# A nanobody against a MoaD/ThiS family protein

The binder covers a largely hydrophobic patch of strands and loops, edged by aspartates and two helix lysines, on a MoaD/ThiS family protein from a Hyphomicrobiales bacterium.

Target sequence: MKITFKTGGMIADILPEGCDDDQTVLDLPDGAVITQAMAQLGLPEDDFYLVILNDVVCPKKARATTRLSDGDELGIYPPLKGG

Starting nanobody: QVQLQESGGGLVAAGGSLRLSCAASGNNFRILLEGWYRQAPGKERELVASIDFDGDTNYADSVKGRFTISRDNAKNTVYLAMASLKPEDTAVYYCAAWTVDPRAVRITRKNISFYWGQGTQVTVSS

Structure prediction before any mutation:
């Protein structure tokens, strides 16, 4: 299945060359959950990331059990670097 | 604009307790996620504790059972109760928050914001 991955801050800086600065299409196994998408992107399961699925915040407790669907929009936003 | 103001830091003997406070002030914000980071000299800033909009908490393994995060929504203030303090807890402690425009129906990257506090020093002596 395919989803739109959206991000910002330092995560956007590490996206593959040729992507928009702030989003890309992510190809996932059918039935993948949010934590699997994060793992495929090489992102740690940090408590302080803001995760937004289809314009609704997804809290940490729900990420391992929230299944993605084809055409979903998943935003993952890191804290800004300190100081 | 939102401002985060930490207080409650200081010098404390090992085994002692402190309570940090972080008051959020400003206009036109709703808090989505709050937490405490710390940064010891020569180390990276690390997440210590967090509390989300549902009240669910999480803790770093190094502080679990000793620290408690809590929130007073009426005061827009988050607290970190620190007990059984060790010299290894010595650090600058930073409050952090993700916020959204309270008028937002949809939460998008265009209406969210992230803030750091200025930090408060905690020093634990032997």
């Amino acid at each position: 299945m395919k989803i739109t991955f959206k991000t910002g801050g330092m995560i956007a800086d590490i996206l593959p060359e040729g992507c928009d600065d702030d989003q890309t299409v992510l190809d996932l196994p059918d039935g993948a959950v949010i934590t699997q998408a994060m793992a495929q992107l090489g992102l740690p399961e940090d408590d302080f990331y803001l995760v937004i699925l289809n314009d609704v915040v997804c809290p940490k407790k729900a990420r391992a059990t929230t299944r993605l669907s084809d055409g979903d929009e998943l935003g993952i936003y890191p804290p800004l670097k300190g100081g | 604009q939102v401002q985060l103001q930490e207080s409650g830091g200081g010098l404390v003997a090992a085994g002692g307790s402190l309570r940090l406070s972080c008051a959020a002030s400003g206009n036109n914000f709703r808090i989505l996620l709050e937490g405490w980071y710390r940064q010891a000299p020569g180390k990276e800033r690390e997440l210590v504790a967090s509390i989300d909009f549902d009240g669910d908490t999480n803790y770093a393994d190094s502080v679990k059972g000793r620290f408690t995060i809590s929130r007073d929504n009426a005061k827009n203030t988050v607290y970190l109760a620190m007990a059984s303090l060790k010299p290894e807890d010595t650090a600058v402690y930073y409050c952090a928050a993700w916020t959204v425009d309270p008028r937002a129906v949809r939460i998008t990257r265009k209406n969210i914001s992230f803030y750091w506090g200025q930090g408060t020093q905690v020093t634990v002596s032997s």

Binder residues L33, Y37, L47, S50, A96, W98 and F114 surround target F48. CDR3 also covers target L50, I52 and Y77, while CDR2 reaches target K61. Numbering is sequential along each chain.

All structures are computed, and calculation rather than experiment decides whether a change strengthens, weakens or maintains binding. Each variant is compared with the parent sequence, the best design so far, and its changes carry forward only if it does better.

## 1. Positions 107 and 110

With I to V at position 107 and K to A at position 110, predicted binding is essentially unchanged. Valine preserves this CDR3 position's packing against target I52 and V57 and its backbone hydrogen bond with target D55. Neither residue at 110 makes a lasting contact.

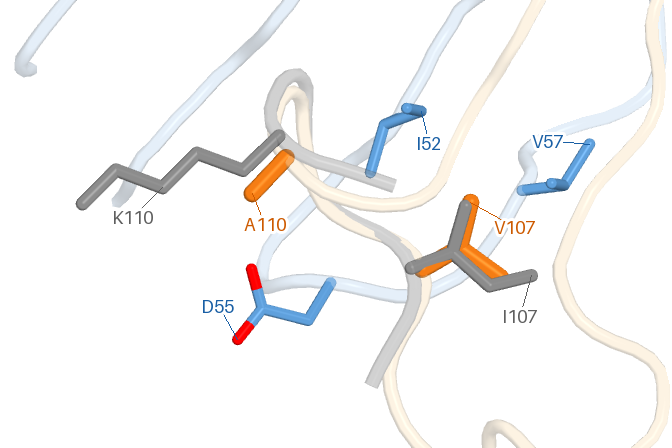
I107V and K110A near target I52, D55 and V57, with old side chains gray, new ones orange and target residues blue. These views use one predicted model apiece and draw its polar contacts as dashes; only those that persist from model to model count as bonds in the text.

## 2. Positions 52 and 114

Changing D to E at position 52 and F to N at position 114 decreases predicted affinity. The longer glutamate rests against target P59 and hydrogen-bonds to the backbone of target K60. Asparagine gains a bond to the backbone of target L80 but gives up the ring's contact with target F48, whose backbone bond with binder W98 also disappears. The polar gains probably cannot repay the lost packing.

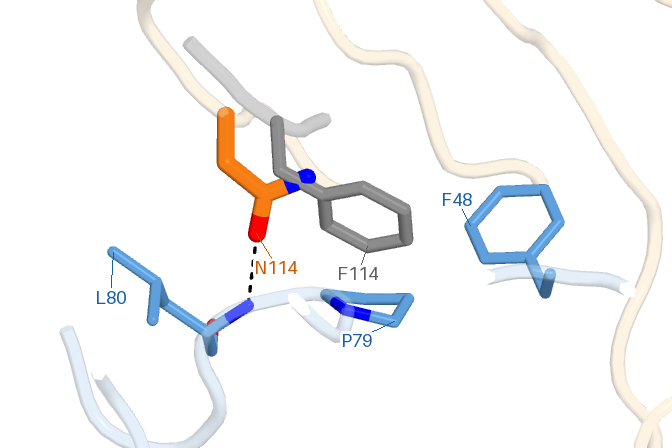
F114N beside target F48, P79 and L80.

## 3. Positions 35 and 50

G to M at position 35 with S to N at position 50 is disfavored by the calculation. Position 50 still touches target F48, but methionine finds no stable partner, and binder L33, Y37 and A96 all lose that ring. Added bulk appears to distort the pocket around it.

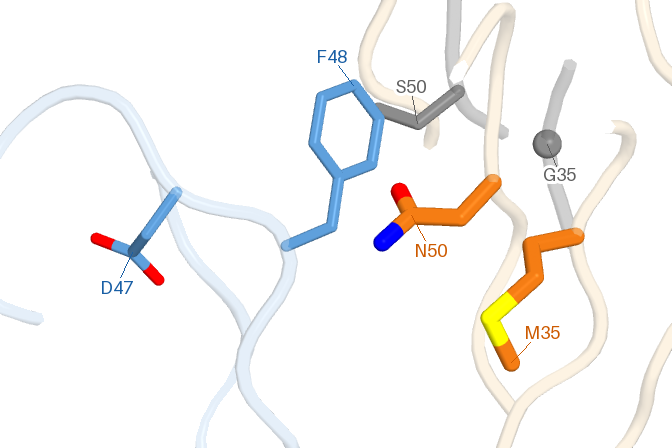
G35M and S50N near target D47 and F48.

## 4. Positions 54 and 56

The variant with D to N at position 54 and D to R at position 56 is expected to be a much weaker binder. In the parent sequence, both CDR2 aspartates lie near target K61, and D56 forms a salt bridge with it. Arginine might repel that lysine, but the variant yields no reliable complex to examine.

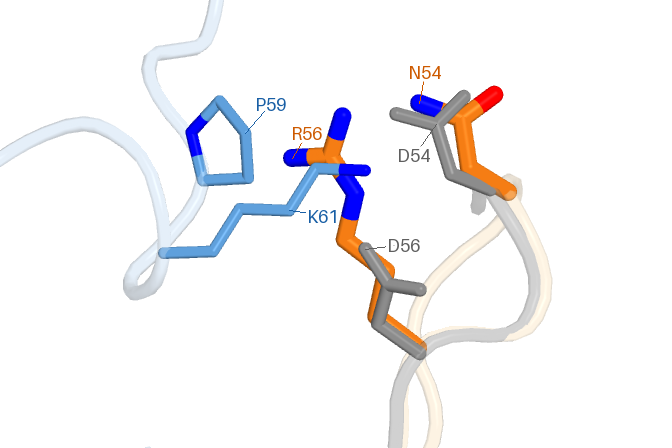
D54N and D56R laid onto the parent's pose, near target P59 and K61.

## 5. Positions 107 and 109

I to L at position 107 with R to K at position 109 is predicted to be harmless. Leucine keeps target I52 but trades packing on target V57 for D55. Lysine loses arginine's bonds to the target backbone, yet stays against target Y77 and pairs with target D21 as well as D22. A long, positive side chain may suffice here.

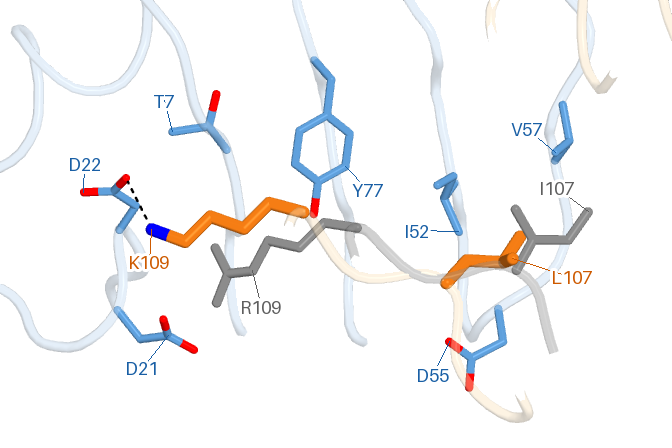
I107L and R109K among target T7, D21, D22, I52, D55, V57 and Y77.

## 6. Positions 98 and 107

On changing W to F at position 98 and I to V at position 107, predicted affinity increases. Phenylalanine loses tryptophan's bond to the backbone of target F48, but retains its packing partners and adds target L80. Valine keeps isoleucine's contacts, while binder D56 loses its salt bridge. Since valine made little difference in variant 1, the smaller ring's fit is the likelier cause. Both changes enter the parent sequence.

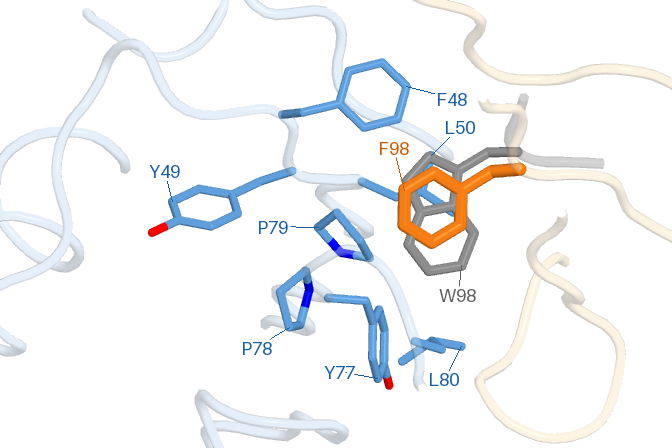
W98F among target F48, L50, Y77, P78 and L80.

## 7. Positions 52 and 98

D to N at position 52 with F to L at position 98 is strongly disfavored by the calculation, and no dependable structure emerges. In the parent, D52 only grazes target P59 and K60, whereas F98 sits in the hydrophobic center. Losing the flat ring, the charge near the lysine, or both could be responsible.

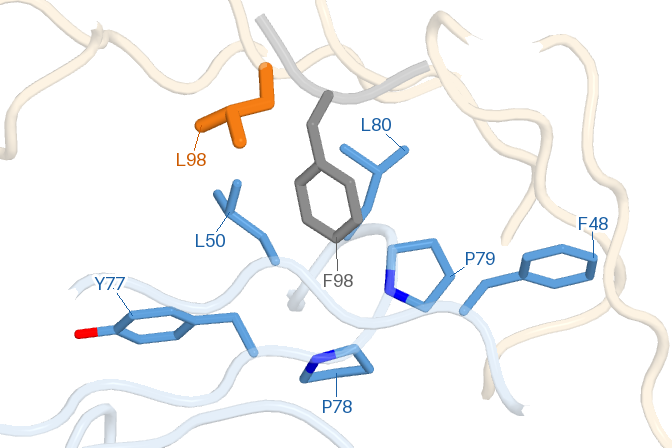
F98L with target F48, L50, Y77, P78 and L80.

## 8. Positions 53 and 98

With F to Y at position 53 and F to Q at position 98, predicted binding is greatly reduced. The variant cannot be placed reliably on the target. Glutamine's polar amide seems ill suited to the hydrophobic site of F98, although a hydroxyl added where F53 meets target V57 and P59 may also contribute.

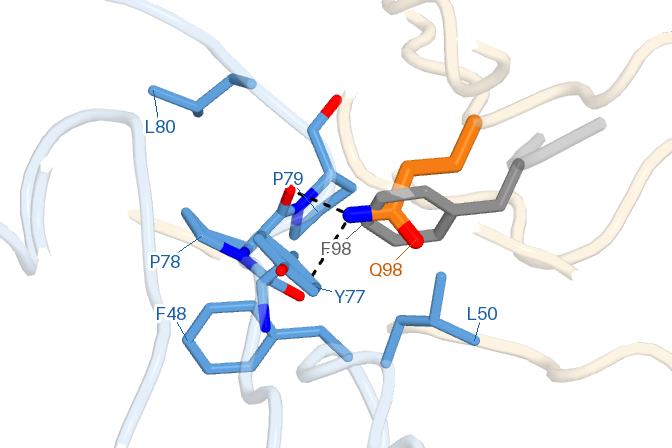
F98Q with target F48, L50, Y77, P78 and L80.

## 9. Positions 35 and 106

Combining G to W at position 35 with R to N at position 106 is predicted to be very harmful, leaving the binding geometry uncertain. Tryptophan plausibly fills the space that glycine leaves for target F48. Neutral asparagine also cannot reproduce arginine's salt bridge with target D55, and the two effects cannot be separated.

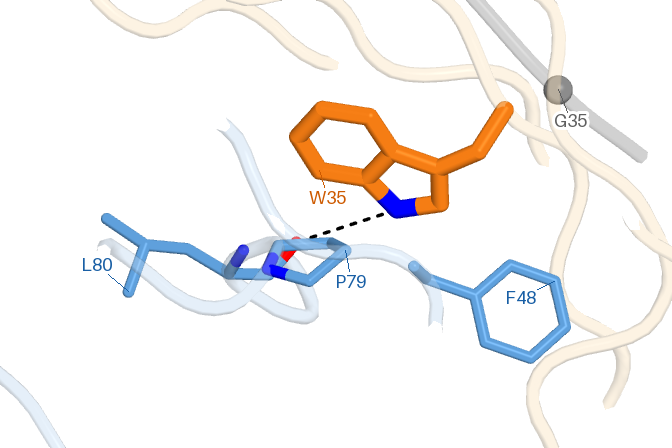
G35W near target F48, P79 and L80.

## 10. Positions 58 and 104

N to S at position 58 with A to V at position 104 is favored by the calculation. Asparagine hydrogen-bonds to target K60, whereas serine only brushes it, and position 104 has no persistent contact either way. Binder D52 gains a bond to the backbone of target K60, and binder D54 meets target P59, so the smaller serine may let CDR2 settle closer. Both changes are kept.

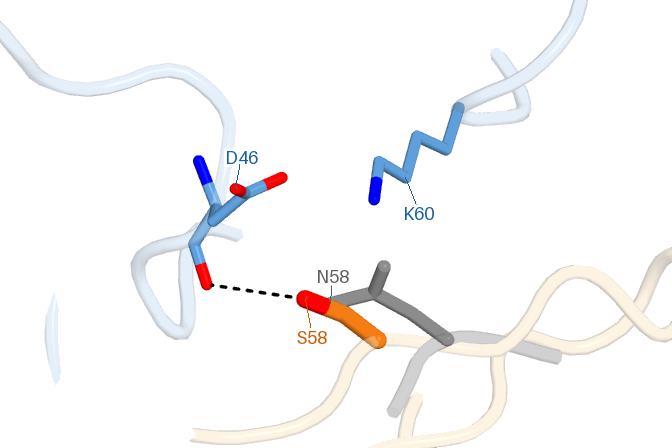
N58S beside target D46 and K60.

## 11. Positions 56 and 102

After D to G at position 56 and P to A at position 102, predicted binding is improved. Glycine largely gives up aspartate's contacts with target K60 and K61, while binder D52 gains packing against target P59. Position 102 remains without a regular partner. Freer loop backbones may help, but the contacts alone do not explain the gain. This variant becomes the parent sequence.

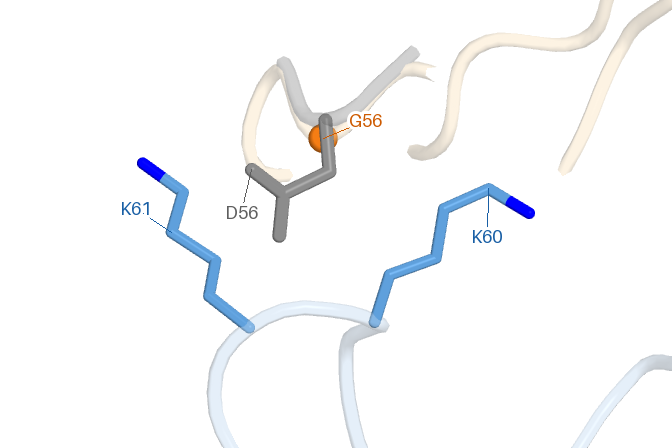
D56G beside target K60 and K61.

## 12. Positions 111 and 112

N to V at position 111 with I to L at position 112 leaves predicted affinity about the same. Neither residue at 111 engages the target steadily. Leucine loses target L80 but still covers target L50 and Y77, which seems sufficient.

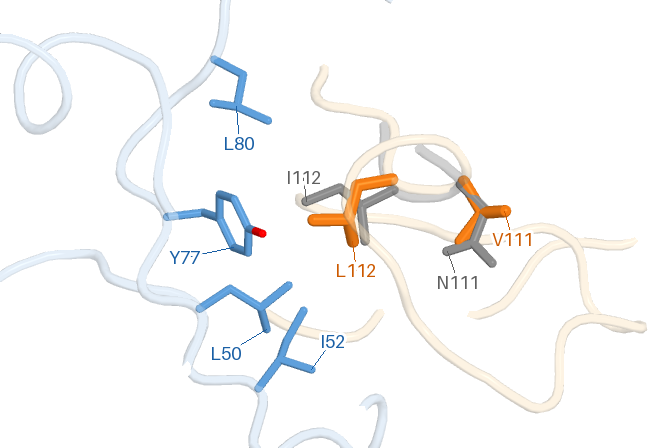
N111V and I112L with target L50, I52, Y77 and L80.

## 13. Positions 98 and 111

F to W at position 98 with N to T at position 111 is expected to give a weaker binder. Tryptophan bonds to the backbone of target Y77, but both it and binder I112 lose target L80. Binder R109 shifts its salt bridge from target D22 to D21. Position 111 stays unengaged, so this result, like variant 6, suggests that phenylalanine fits better.

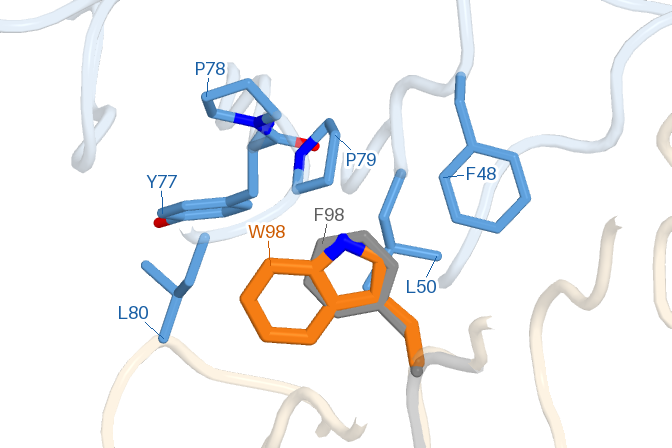
F98W among target F48, L50, Y77, P78 and L80.

## 14. Positions 35 and 50

With G to S at position 35 and S to G at position 50, predicted affinity decreases sharply. Position 50 loses its hydrogen bond to target K60 and most of its contact with target F48. Binder Y37 and F98 also lose that ring, which the new S35 scarcely reaches. Moving the serine apparently reshapes the pocket.

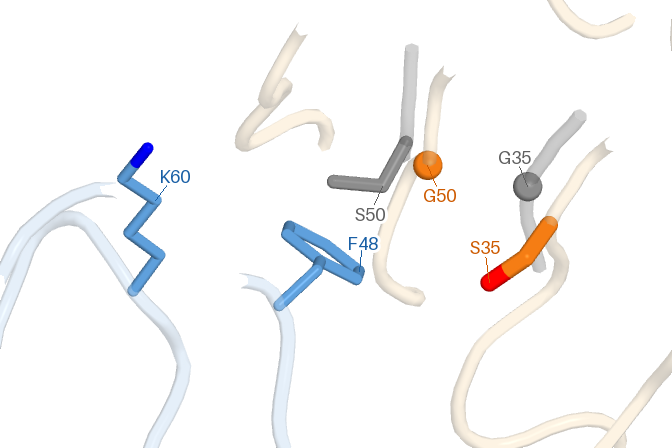
G35S and S50G near target F48 and K60.

## 15. Positions 50 and 107

S to V at position 50 with V to I at position 107 is heavily disfavored by the calculation. Position 107 keeps its contacts, and variant 1 tolerates either residue, which points toward position 50. There, valine still touches target F48 but cannot hydrogen-bond to target K60, and its branch may crowd the pocket.

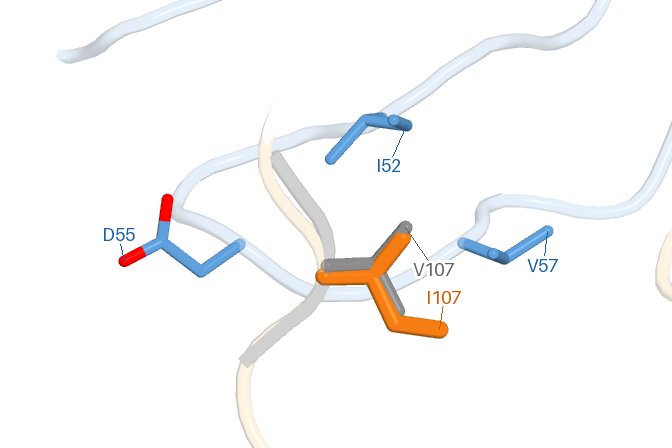
V107I beside target I52, D55 and V57.

## 16. Positions 111 and 112

N to T at position 111 with I to L at position 112 is predicted to be roughly neutral. Threonine, like asparagine, finds no lasting partner. Leucine keeps target L50 and Y77 while exchanging target L80 for I52. Binder R109 loses its salt bridge with target D22, at no evident net cost.

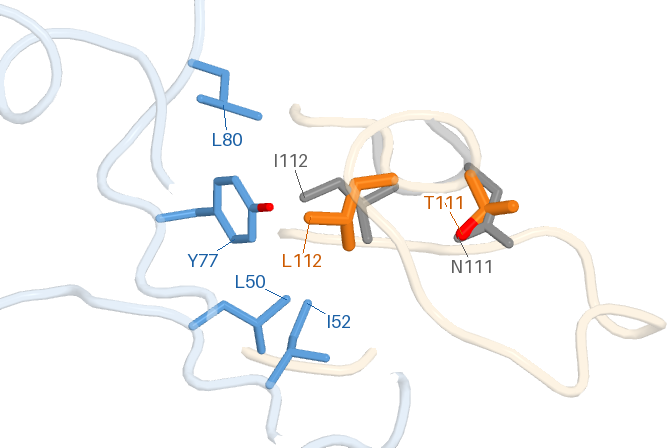
N111T and I112L with target L50, I52, Y77 and L80.

## What the target wants from a binder

Variant 11 is the best design overall, with predicted binding far better than at the start. It carries G56, S58, F98, A102, V104 and V107.

Final sequence: QVQLQESGGGLVAAGGSLRLSCAASGNNFRILLEGWYRQAPGKERELVASIDFDGGTSYADSVKGRFTISRDNAKNTVYLAMASLKPEDTAVYYCAAFTVDARVVRVTRKNISFYWGQGTQVTVSS

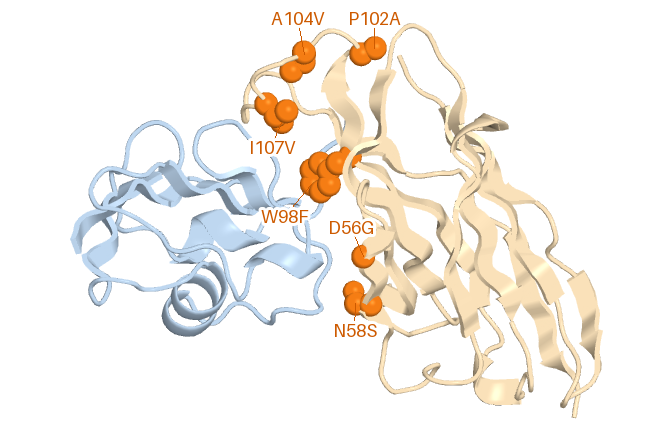
The final complex, with the target pale blue, the binder pale orange and side chains that differ from the start as orange spheres.

The predictions favor a close hydrophobic fit around target F48, L50, Y77 and L80, with phenylalanine at binder positions 98 and 114. They also favor glycine at 35 and serine at 50, which appear to leave room for target F48 while the serine bonds to target K60.

Elsewhere in the binder, aliphatic residues suit 107 and 112, and arginine or lysine suits 109. The best model keeps R106 against target D55 and places small residues at 56 and 58, alongside aspartates at 52 and 54.

Because the changes come in pairs, these preferences remain inferences. The predictions argue against a side chain at 35, replacing serine at 50, nonaromatic residues at 98 or 114, and positive charge facing target K61.